# Shaping an antibody against a Thermococcus AsnC/Lrp ligand-binding domain

The antibody fragment in this tutorial covers a helix, a neighbouring strand and nearby loops on an AsnC/Lrp transcription regulator ligand-binding domain protein from Thermococcus. This surface mixes lysines and other polar residues with hydrophobic side chains.

Target sequence: MKAFILLVTKGDNSEIMKSLNSFPCVLEAHRLYGDYDIIVKVKVQDIHELSKLKNKLLNESPALYAEVLIIEEG

Starting antibody: VH: EVQLLESGGGLEQPGGSLRLSCVVSGFTIRKYKMNWVRQAPGKGLEWVAIIQKDTDETYHADSVKGRFTISRDDSKNTLFLQMNNLRAEDTAVYYCTTRRWDSDGSAYDFWGQGTLVTVSS VL: DIVMTQSPLSLPVSPGEPASISCRSTQSLLLEDLGDLDWYLQKPGQSPQLLIYLISDRASGVPDRFSGSGSGTYFTLKISRVEAEDFGVYYCVQHGQYSLTFGQGTKLEIK

Folding the sequences together gives this model.
């Protein structure tokens, strides 16, 4: 399954950006302007693995909040 | 060697104030979300407040909003709950608690032993 | 606001029997916290302890007789064979990014 994860961060996010680009499940990662600071497109096996990834990202500085948008397969 | 130790509970009159403390050892509290949760005698668990990691951002349950304030002192690695305008329904054991995640995605919860607050006339 | 409702509130069982506890949320957890539904046990005189996180993952040291399942708005904790140390009060918990929401509790007690 594919999803977007939107992150709100505090402070420098250059290390989390490098880390995200090295994850096999990450298809894309981009910095943003606006209410969110980073968008990540991921491919994972199921919703359980998606939740684990979200919680792993939130446990790491600088991420404070995550919103997950599951991509509907057509 | 993680330890969370609550203190500051006691007997108070309605309208009074108390400040609870939770002294933490084994990790830096600024790096984790910290919660207060309470349990009235013979009743269930009720969330009270949370303070965000790395910020001063806080959230409180509606039942305590405007009366209770969560805070922390990073230099003392201590979490606080300032409780003002106490009511009889605030009578409870108050716990501090946090969740940590390890590198393989496993969750670990840490709870203190609790401190009793009794509000009665 | 999410409300978590447990059933039953009291569950008498004999040791060796199975037990099943349900939890229902007023909103789908998929939309807010993506299945961050936990189960806690509070034994008499103790602080709560984590049993299950993310609906179905057992916390460290939790025996495999405990299993969690569910999705959306309906969740179940099962104990395949109740043992003496399993008696106490069980809570389902929505573990949010900004708050925790507890069910009312289910007292598992000796029949």
């Amino acid at each position: 399954m594919k999803a977007f994860i939107l992150l709100v961060t505090k402070g420098d996010n250059s290390e989390i950006m490098k880390s995200l680009n090295s994850f096999p499940c990450v298809l894309e990662a981009h910095r943003l302007y606006g209410d969110y600071d980073i968008i990540v497109k991921v491919k994972v096996q199921d919703i359980h693995e998606l939740s684990k990834l979200k919680n792993k990202l939130l446990n790491e500085s600088p991420a404070l909040y995550a919103e997950v948008l599951i991509i509907e397969e057509g | 060697e993680v330890q969370l130790l609550e203190s500051g509970g006691g007997l108070e009159q309605p309208g009074g104030s108390l400040r609870l403390s939770c002294v933490v050892s084994g990790f830096t509290i600024r790096k984790y979300k910290m919660n207060w949760v309470r349990q009235a005698p013979g009743k269930g668990l009720e969330w009270v407040a949370i303070i965000q990691k790395d910020t001063d951002e806080t959230y409180h349950a509606d039942s305590v909003k405007g009366r209770f304030t969560i805070s922390r002192d990073d230099s003392k690695n201590t979490l606080f709950l300032q409780m003002n305008n106490l009511r009889a329904e605030d009578t409870a054991v108050y716990y501090c608690t946090t969740r940590r995640w390890d590198s393989d995605g496993s969750a670990y919860d840490f709870w203190g032993q609790g401190t009793l607050v009794t509000v009665s006339s | 606001d999410i409300v978590m409702t447990q059933s039953p509130l009291s569950l008498p069982v004999s040791p060796g029997e199975p037990a099943s506890i349900s939890c229902r949320s007023t909103q789908s957890l998929l939309l807010e916290d993506l299945g961050d539904l936990d189960w806690y046990l509070q034994k008499p005189g103790q602080s709560p302890q984590l049993l299950i996180y993310l609906i179905s993952d057992r916390a460290s040291g939790v025996p495999d007789r405990f299993s969690g399942s569910g999705s959306g708005t309906y969740f179940t904790l099962k104990i395949s064979r109740v043992e003496a140390e399993d008696f106490g009060v069980y809570y389902c918990v929505q573990h949010g990014q900004y708050s925790l929401t507890f069910g009312q509790g289910t007292k598992l007690e000796i029949k």

Numbering is sequential along each chain, not an antibody scheme. Every structure and outcome here is a computed estimate rather than a measurement. Each candidate is built on and compared with the current lead, initially the starting antibody.

## 1. Light-chain L34F and D57Y

Can two aromatics fit along the helix?

Result: The modelled interaction gets much weaker, with no reliable pose. Light-chain Leu34 (CDR-L1) nestles among target Ile47, Leu50, Ser51 and Val68, where phenylalanine may be too bulky. Light-chain Asp57 (CDR-L2) hydrogen-bonds to target His48 and forms a salt bridge with Lys52, which tyrosine cannot reproduce.

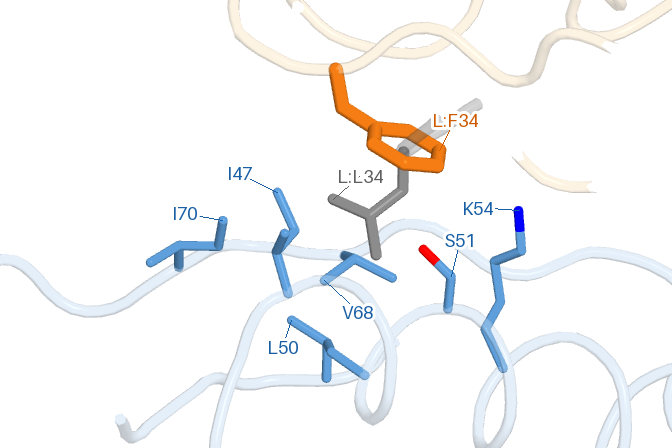
Light-chain L34F, overlaid on the lead's pose near target Leu50 and Val68, with the old side chain gray, the new orange and target residues blue. In every panel, a dashed line is a polar contact in that particular model; the description keeps to bonds found in a majority of the models.

## 2. Heavy-chain K53Y and D54E

What happens with a ring and a longer acid in CDR-H2?

Result: The modelled interaction weakens sharply, and placement becomes uncertain. Heavy-chain Lys53 hydrogen-bonds to the backbone of target Leu58 and Ala63, which tyrosine may struggle to reach. Heavy-chain Asp54 makes a backbone hydrogen bond with target Lys10.

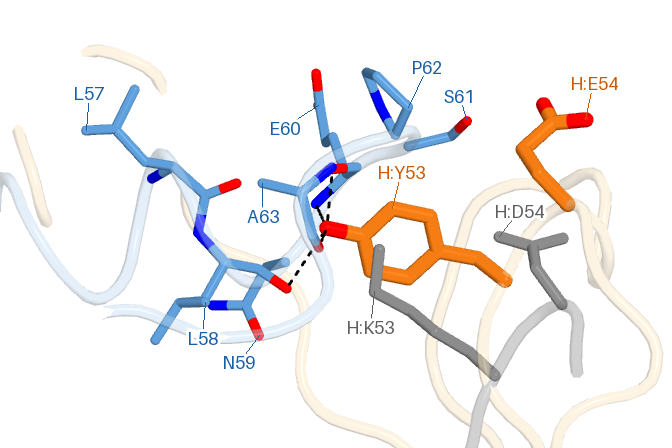
Heavy-chain K53Y and D54E beside target Leu58, Ser61 and Ala63.

## 3. Light-chain L54I and Q97R

How do isoleucine in CDR-L2 and arginine in CDR-L3 fare?

Result: The modelled interaction is weaker. Light-chain Ile54 extends leucine's contact with target Lys52 to His48 and Ser51. However, light-chain Arg97 keeps only target Tyr65, losing glutamine's packing against Leu58 and its hydrogen bond to the Ala66 backbone. That loss may outweigh the gains.

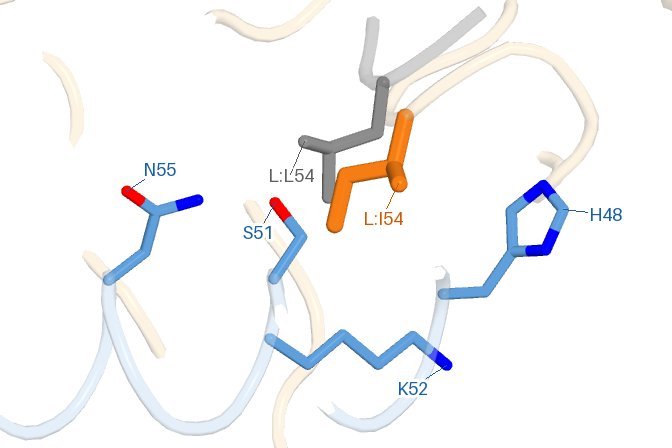
Light-chain L54I beside target His48, Ser51 and Lys52.

## 4. Heavy-chain D54Y and light-chain G96L

Is there room for two larger side chains?

Result: The modelled interaction becomes far weaker, leaving no dependable pose. Heavy-chain Asp54 lies by target Lys10, and tyrosine removes its charge. Light-chain Gly96 has no lasting target contact, but leucine might distort CDR-L3.

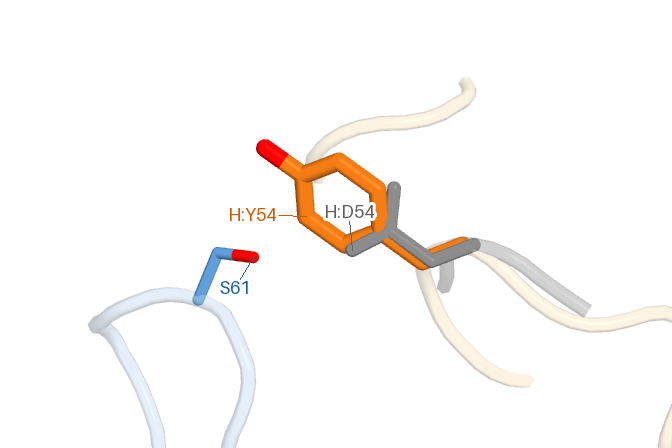
Heavy-chain D54Y, overlaid on the lead's pose near target Ser61.

## 5. Heavy-chain Y32N and light-chain L54F

What if one chain loses a ring and the other gains one?

Result: The modelled interaction weakens. Heavy-chain Tyr32 (CDR-H1) only grazes target Asn59, and asparagine makes no lasting contact. Light-chain Phe54 keeps target Lys52 and adds Asn55. These small shifts do not explain the decline.

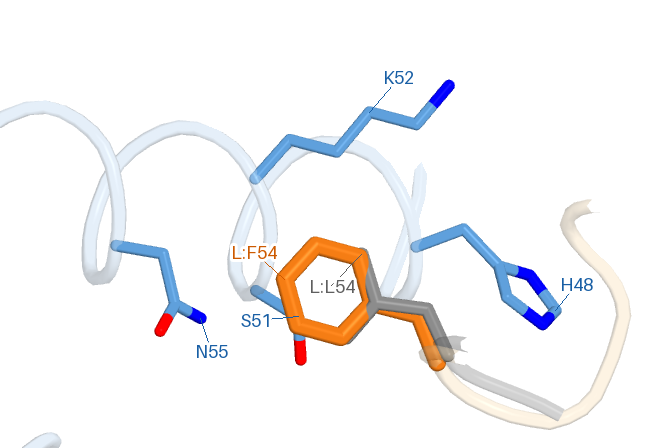
Light-chain L54F beside target Lys52 and Asn55.

## 6. Heavy-chain D54V and light-chain D57A

Can small hydrophobic residues replace two acids?

Result: The modelled interaction is much weaker, and no convincing pose emerges. Both aspartates sit near target lysines, Lys10 and Lys52 respectively. Alanine cannot form the Lys52 salt bridge or the His48 hydrogen bond, a plausible cost.

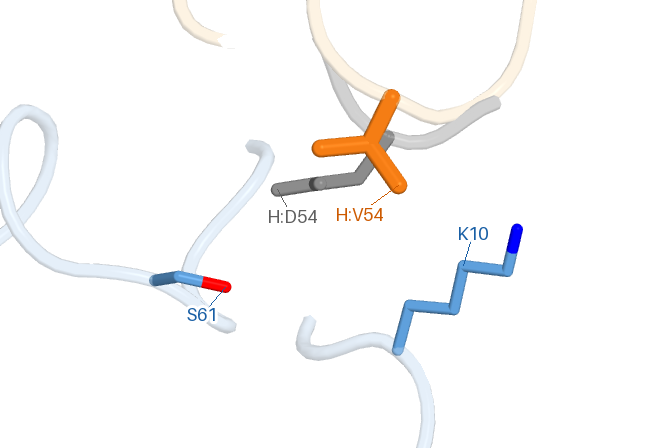
Heavy-chain D54V beside target Lys10 and Ser61.

## 7. Heavy-chain K53H and T55M

How does CDR-H2 respond to histidine and methionine?

Result: The modelled interaction loses strength. Heavy-chain His53 preserves lysine's hydrogen bonds and adds packing, while Met55 keeps threonine's contact with target Leu64 but loses Lys10. Heavy-chain Gln52 loses its packing and hydrogen bond with target Leu64, suggesting the larger neighbours displace it.

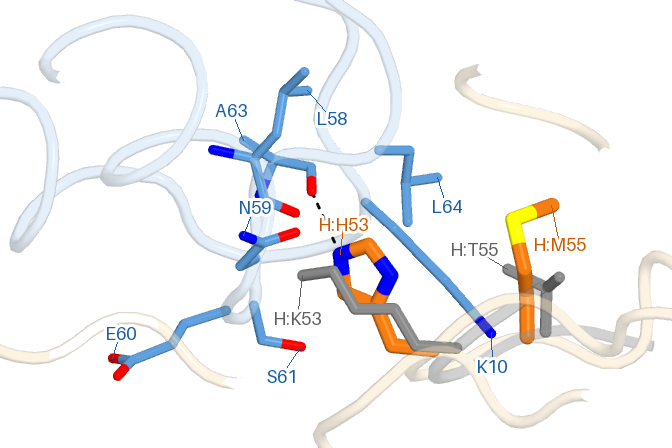
Heavy-chain K53H and T55M beside target Lys10, Ala63 and Leu64.

## 8. Heavy-chain T55Q and light-chain Q97M

What follows from adding an amide on one chain and removing one on the other?

Result: The modelled interaction drops steeply, without a trustworthy pose. Glutamine may crowd heavy-chain Thr55's place against target Lys10 and Leu64. Methionine lacks the amide with which light-chain Gln97 can bond to the target Ala66 backbone.

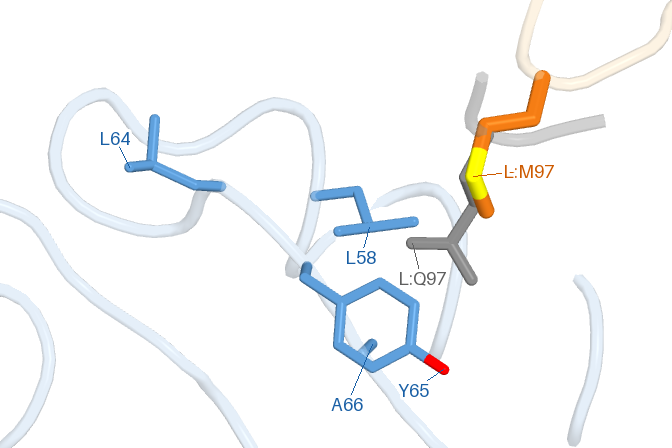
Light-chain Q97M beside target Leu58, Tyr65 and Ala66.

## 9. Light-chain L30A and D57Y

Does tyrosine behave differently when paired with a smaller residue?

Result: Again the modelled interaction is far weaker and the pose unresolved. Alanine shortens light-chain Leu30, which rests on target Ile47. Every candidate lacking light-chain Asp57 has lost its pose, suggesting that this acid matters, though none isolates it.

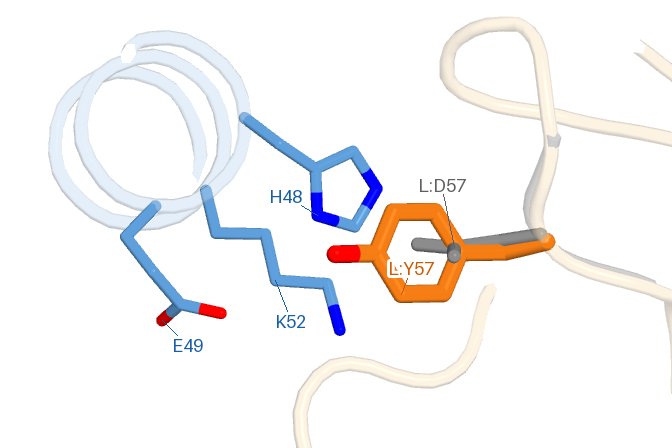
Light-chain D57Y, overlaid on the lead's pose near target His48 and Lys52.

## 10. Heavy-chain K33R and light-chain S56Y

What do larger residues do at two glancing contacts?

Result: The modelled interaction gets stronger, and this candidate becomes the current lead. Heavy-chain Lys33 only brushes target Leu64, whereas arginine, with its several hydrogen-bond donors, engages the Leu58 and Leu64 backbone. Light-chain Tyr56 packs against target His48, which serine hardly reaches. Either substitution could contribute.

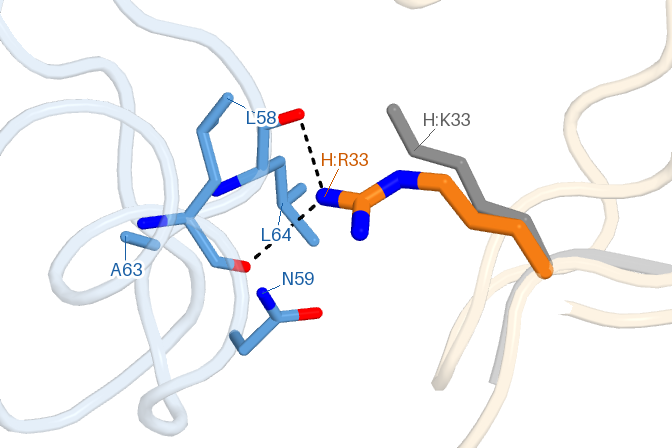
Heavy-chain K33R beside target Leu58 and Leu64.

## 11. Heavy-chain R33E and W101R

What if the arginine moves to CDR-H3, with an acid in its place?

Result: The modelled interaction weakens greatly, and the pose is no longer reliable. Glutamate cannot donate heavy-chain Arg33's hydrogen bonds to the target backbone. Heavy-chain Trp101 also gives up the broad ring that lies against target Asn55 and Asn59.

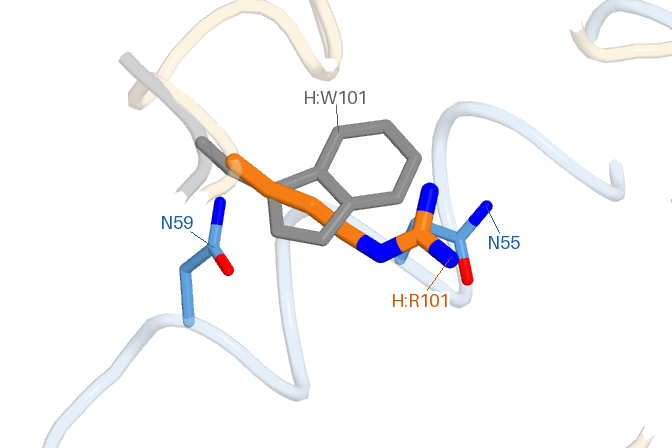
Heavy-chain W101R beside target Asn55 and Asn59.

## 12. Light-chain L34V and Q97P

Can more compact residues serve here?

Result: The modelled interaction is much weaker. Light-chain Val34 keeps target Ser51 and Val68 and touches Ile47, but loses Leu50 and Lys54. Light-chain Pro97 only skims target Tyr65, losing Leu58 and the Ala66 hydrogen bond. Both probably lack sufficient reach.

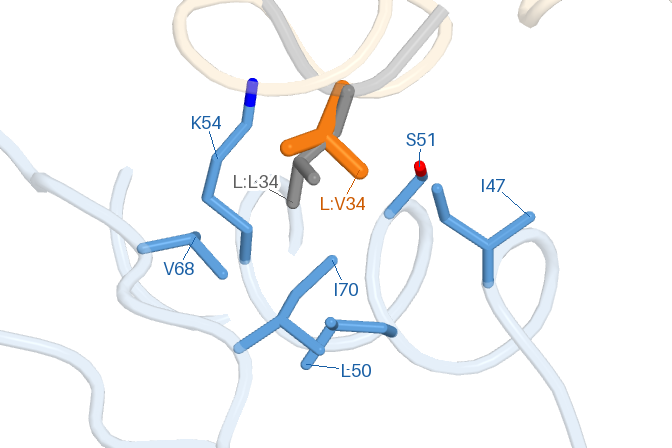
Light-chain L34V beside target Leu50, Ser51 and Val68.

## 13. Light-chain L30I and D36H

How does CDR-L1 take isoleucine and histidine?

Result: The modelled interaction falls markedly. Light-chain Ile30 scarcely reaches target Ile47, where leucine packs. Light-chain His36 hydrogen-bonds to target Asn55 but loses aspartate's salt bridge with Lys54, probably a costly exchange.

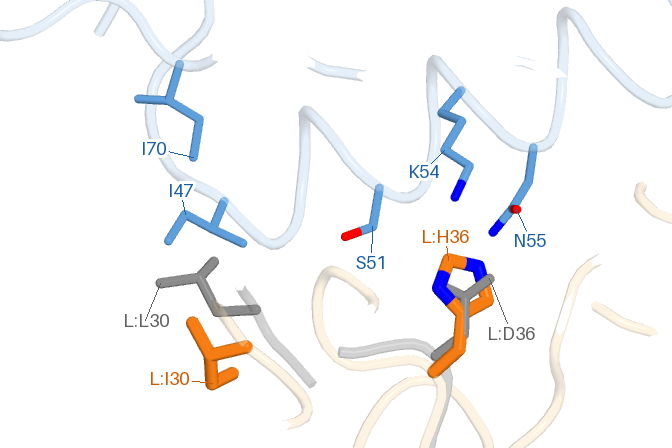
Light-chain D36H and L30I beside target Ile47, Lys54 and Asn55.

## 14. Heavy-chain D54Q and light-chain L54H

What do two neutral polar residues offer?

Result: The modelled interaction gets weaker. Heavy-chain Gln54 keeps the bond with target Lys10 and adds Ser61 and Leu64, while light-chain His54 keeps target Lys52 and bonds to Asn55. Heavy-chain Arg33 loses its hydrogen bond to target Leu58, which may matter more than these additions.

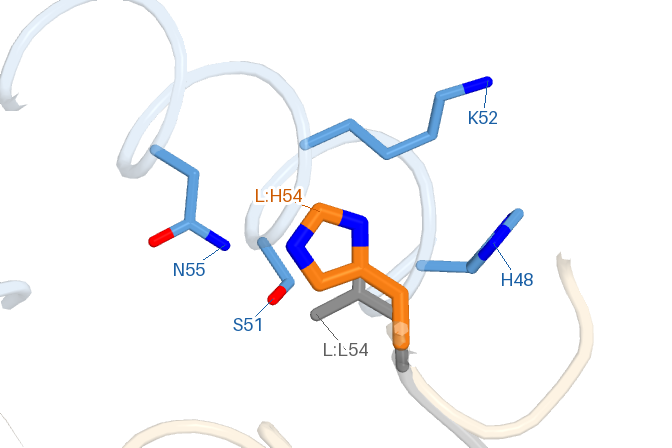
Light-chain L54H beside target Lys52 and Asn55.

## 15. Heavy-chain R33Q and T55L

Do glutamine and leucine suit the area around target Leu64?

Result: The modelled interaction weakens substantially. Heavy-chain Gln33 loses arginine's backbone bonds, perhaps being too short. Heavy-chain Leu55 keeps target Leu64 but loses Lys10, and heavy-chain Gln52 disengages, as it does beside methionine.

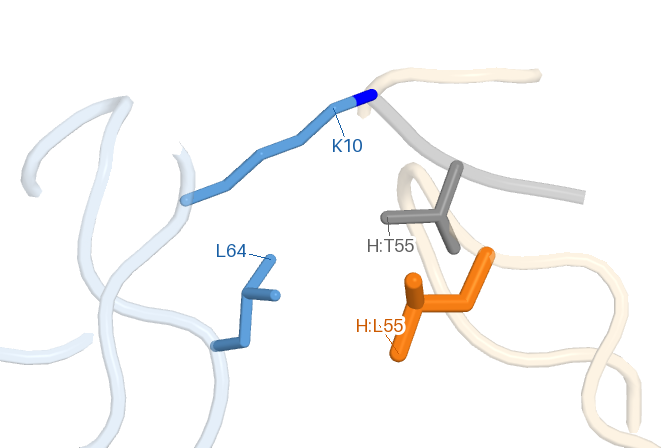
Heavy-chain T55L beside target Lys10 and Leu64.

## 16. Heavy-chain R33T and light-chain Y98F

What if both side chains are trimmed?

Result: A weaker modelled interaction follows. Light-chain Phe98 packs against target Tyr65 just as tyrosine does. Heavy-chain Thr33 has no lasting target contact, making the missing arginine the likelier cause.

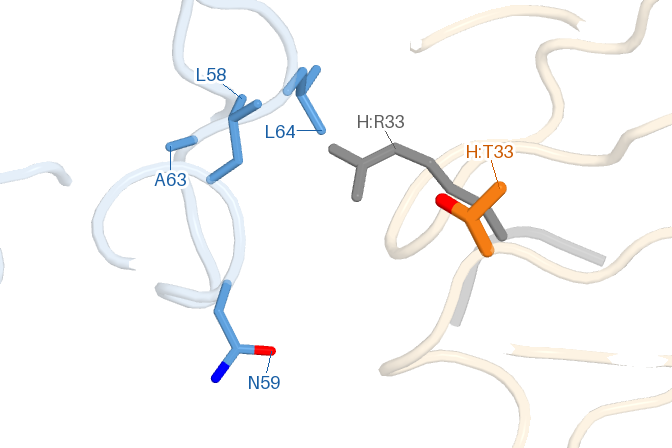
Heavy-chain R33T beside target Leu58 and Leu64.

## 17. Light-chain G35K and Y56L

How do lysine in CDR-L1 and leucine in CDR-L2 fare?

Result: The modelled interaction strengthens, and both substitutions join the current lead. Light-chain Lys35 only grazes target Lys54, where glycine had no lasting contact, and light-chain Leu56 keeps tyrosine's packing against target His48.

The benefit may be indirect. CDR-L1 gives up two backbone hydrogen bonds with the helix, but light-chain Glu32 pairs backbone to backbone with target Val68, and light-chain Asp33 packs against target Tyr65. Heavy-chain Arg33 also reaches the target Ala63 backbone.

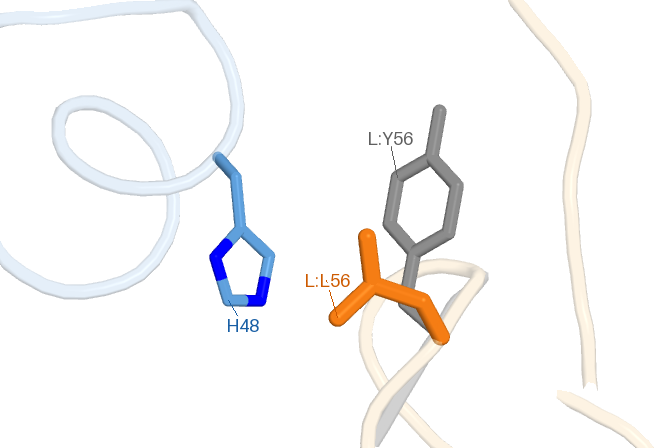
Light-chain Y56L beside target His48.

## 18. Light-chain D36E and L56F

What do a longer acid and a ring do along the helix?

Result: The modelled interaction is weaker. Light-chain Phe56 still packs against target His48. Light-chain Glu36 keeps the bond with target Asn55 but loses the Lys54 salt bridge, suggesting that length matters alongside charge. Heavy-chain Arg33 also loses its bonds to target Leu58 and Ala63.

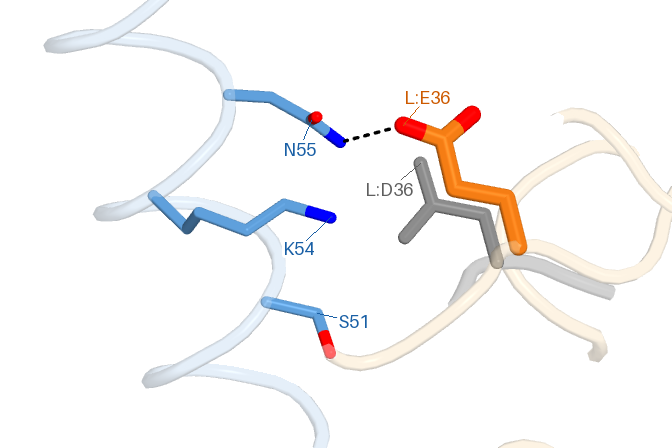
Light-chain D36E beside target Lys54 and Asn55.

## The resulting design

Candidate 17 is the best overall, carrying heavy-chain K33R and light-chain G35K and S56L. Its modelled interaction is much stronger than the starting antibody's, and the interface is predicted with moderate confidence.

Final sequence: VH: EVQLLESGGGLEQPGGSLRLSCVVSGFTIRKYRMNWVRQAPGKGLEWVAIIQKDTDETYHADSVKGRFTISRDDSKNTLFLQMNNLRAEDTAVYYCTTRRWDSDGSAYDFWGQGTLVTVSS VL: DIVMTQSPLSLPVSPGEPASISCRSTQSLLLEDLKDLDWYLQKPGQSPQLLIYLILDRASGVPDRFSGSGSGTYFTLKISRVEAEDFGVYYCVQHGQYSLTFGQGTKLEIK

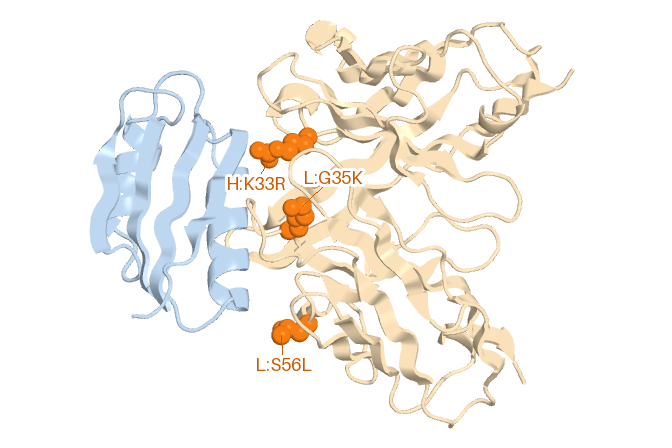
The final complex, with the target pale blue, the antibody pale orange and side chains that differ from the start as orange spheres.

## What this target wants

Because substitutions come in pairs, individual preferences remain inferences.

Along the helix, the predictions favor aspartates at light-chain 36 and 57, facing target Lys54 and Lys52. They favor leucines at light-chain 30, 34, 54 and 56, covering target Ile47 through Lys52 and Val68, and heavy-chain Trp101 against target Asn55 and Asn59.

Toward the strand, they favor side chains that hydrogen-bond to exposed target backbone: heavy-chain Arg33, Gln52 and Lys53 around target Leu58 to Leu64, and light-chain Gln97 at target Ala66. A ring at light-chain 98 covers target Tyr65.

The predictions discourage breaking either salt bridge, shortening heavy-chain Arg33, enlarging heavy-chain Thr55 or resizing light-chain Leu34. They also favor keeping heavy-chain Asp54, although its final contacts do not show why. Extra contacts appear to help little when they cost the existing backbone bonds or charge pairs.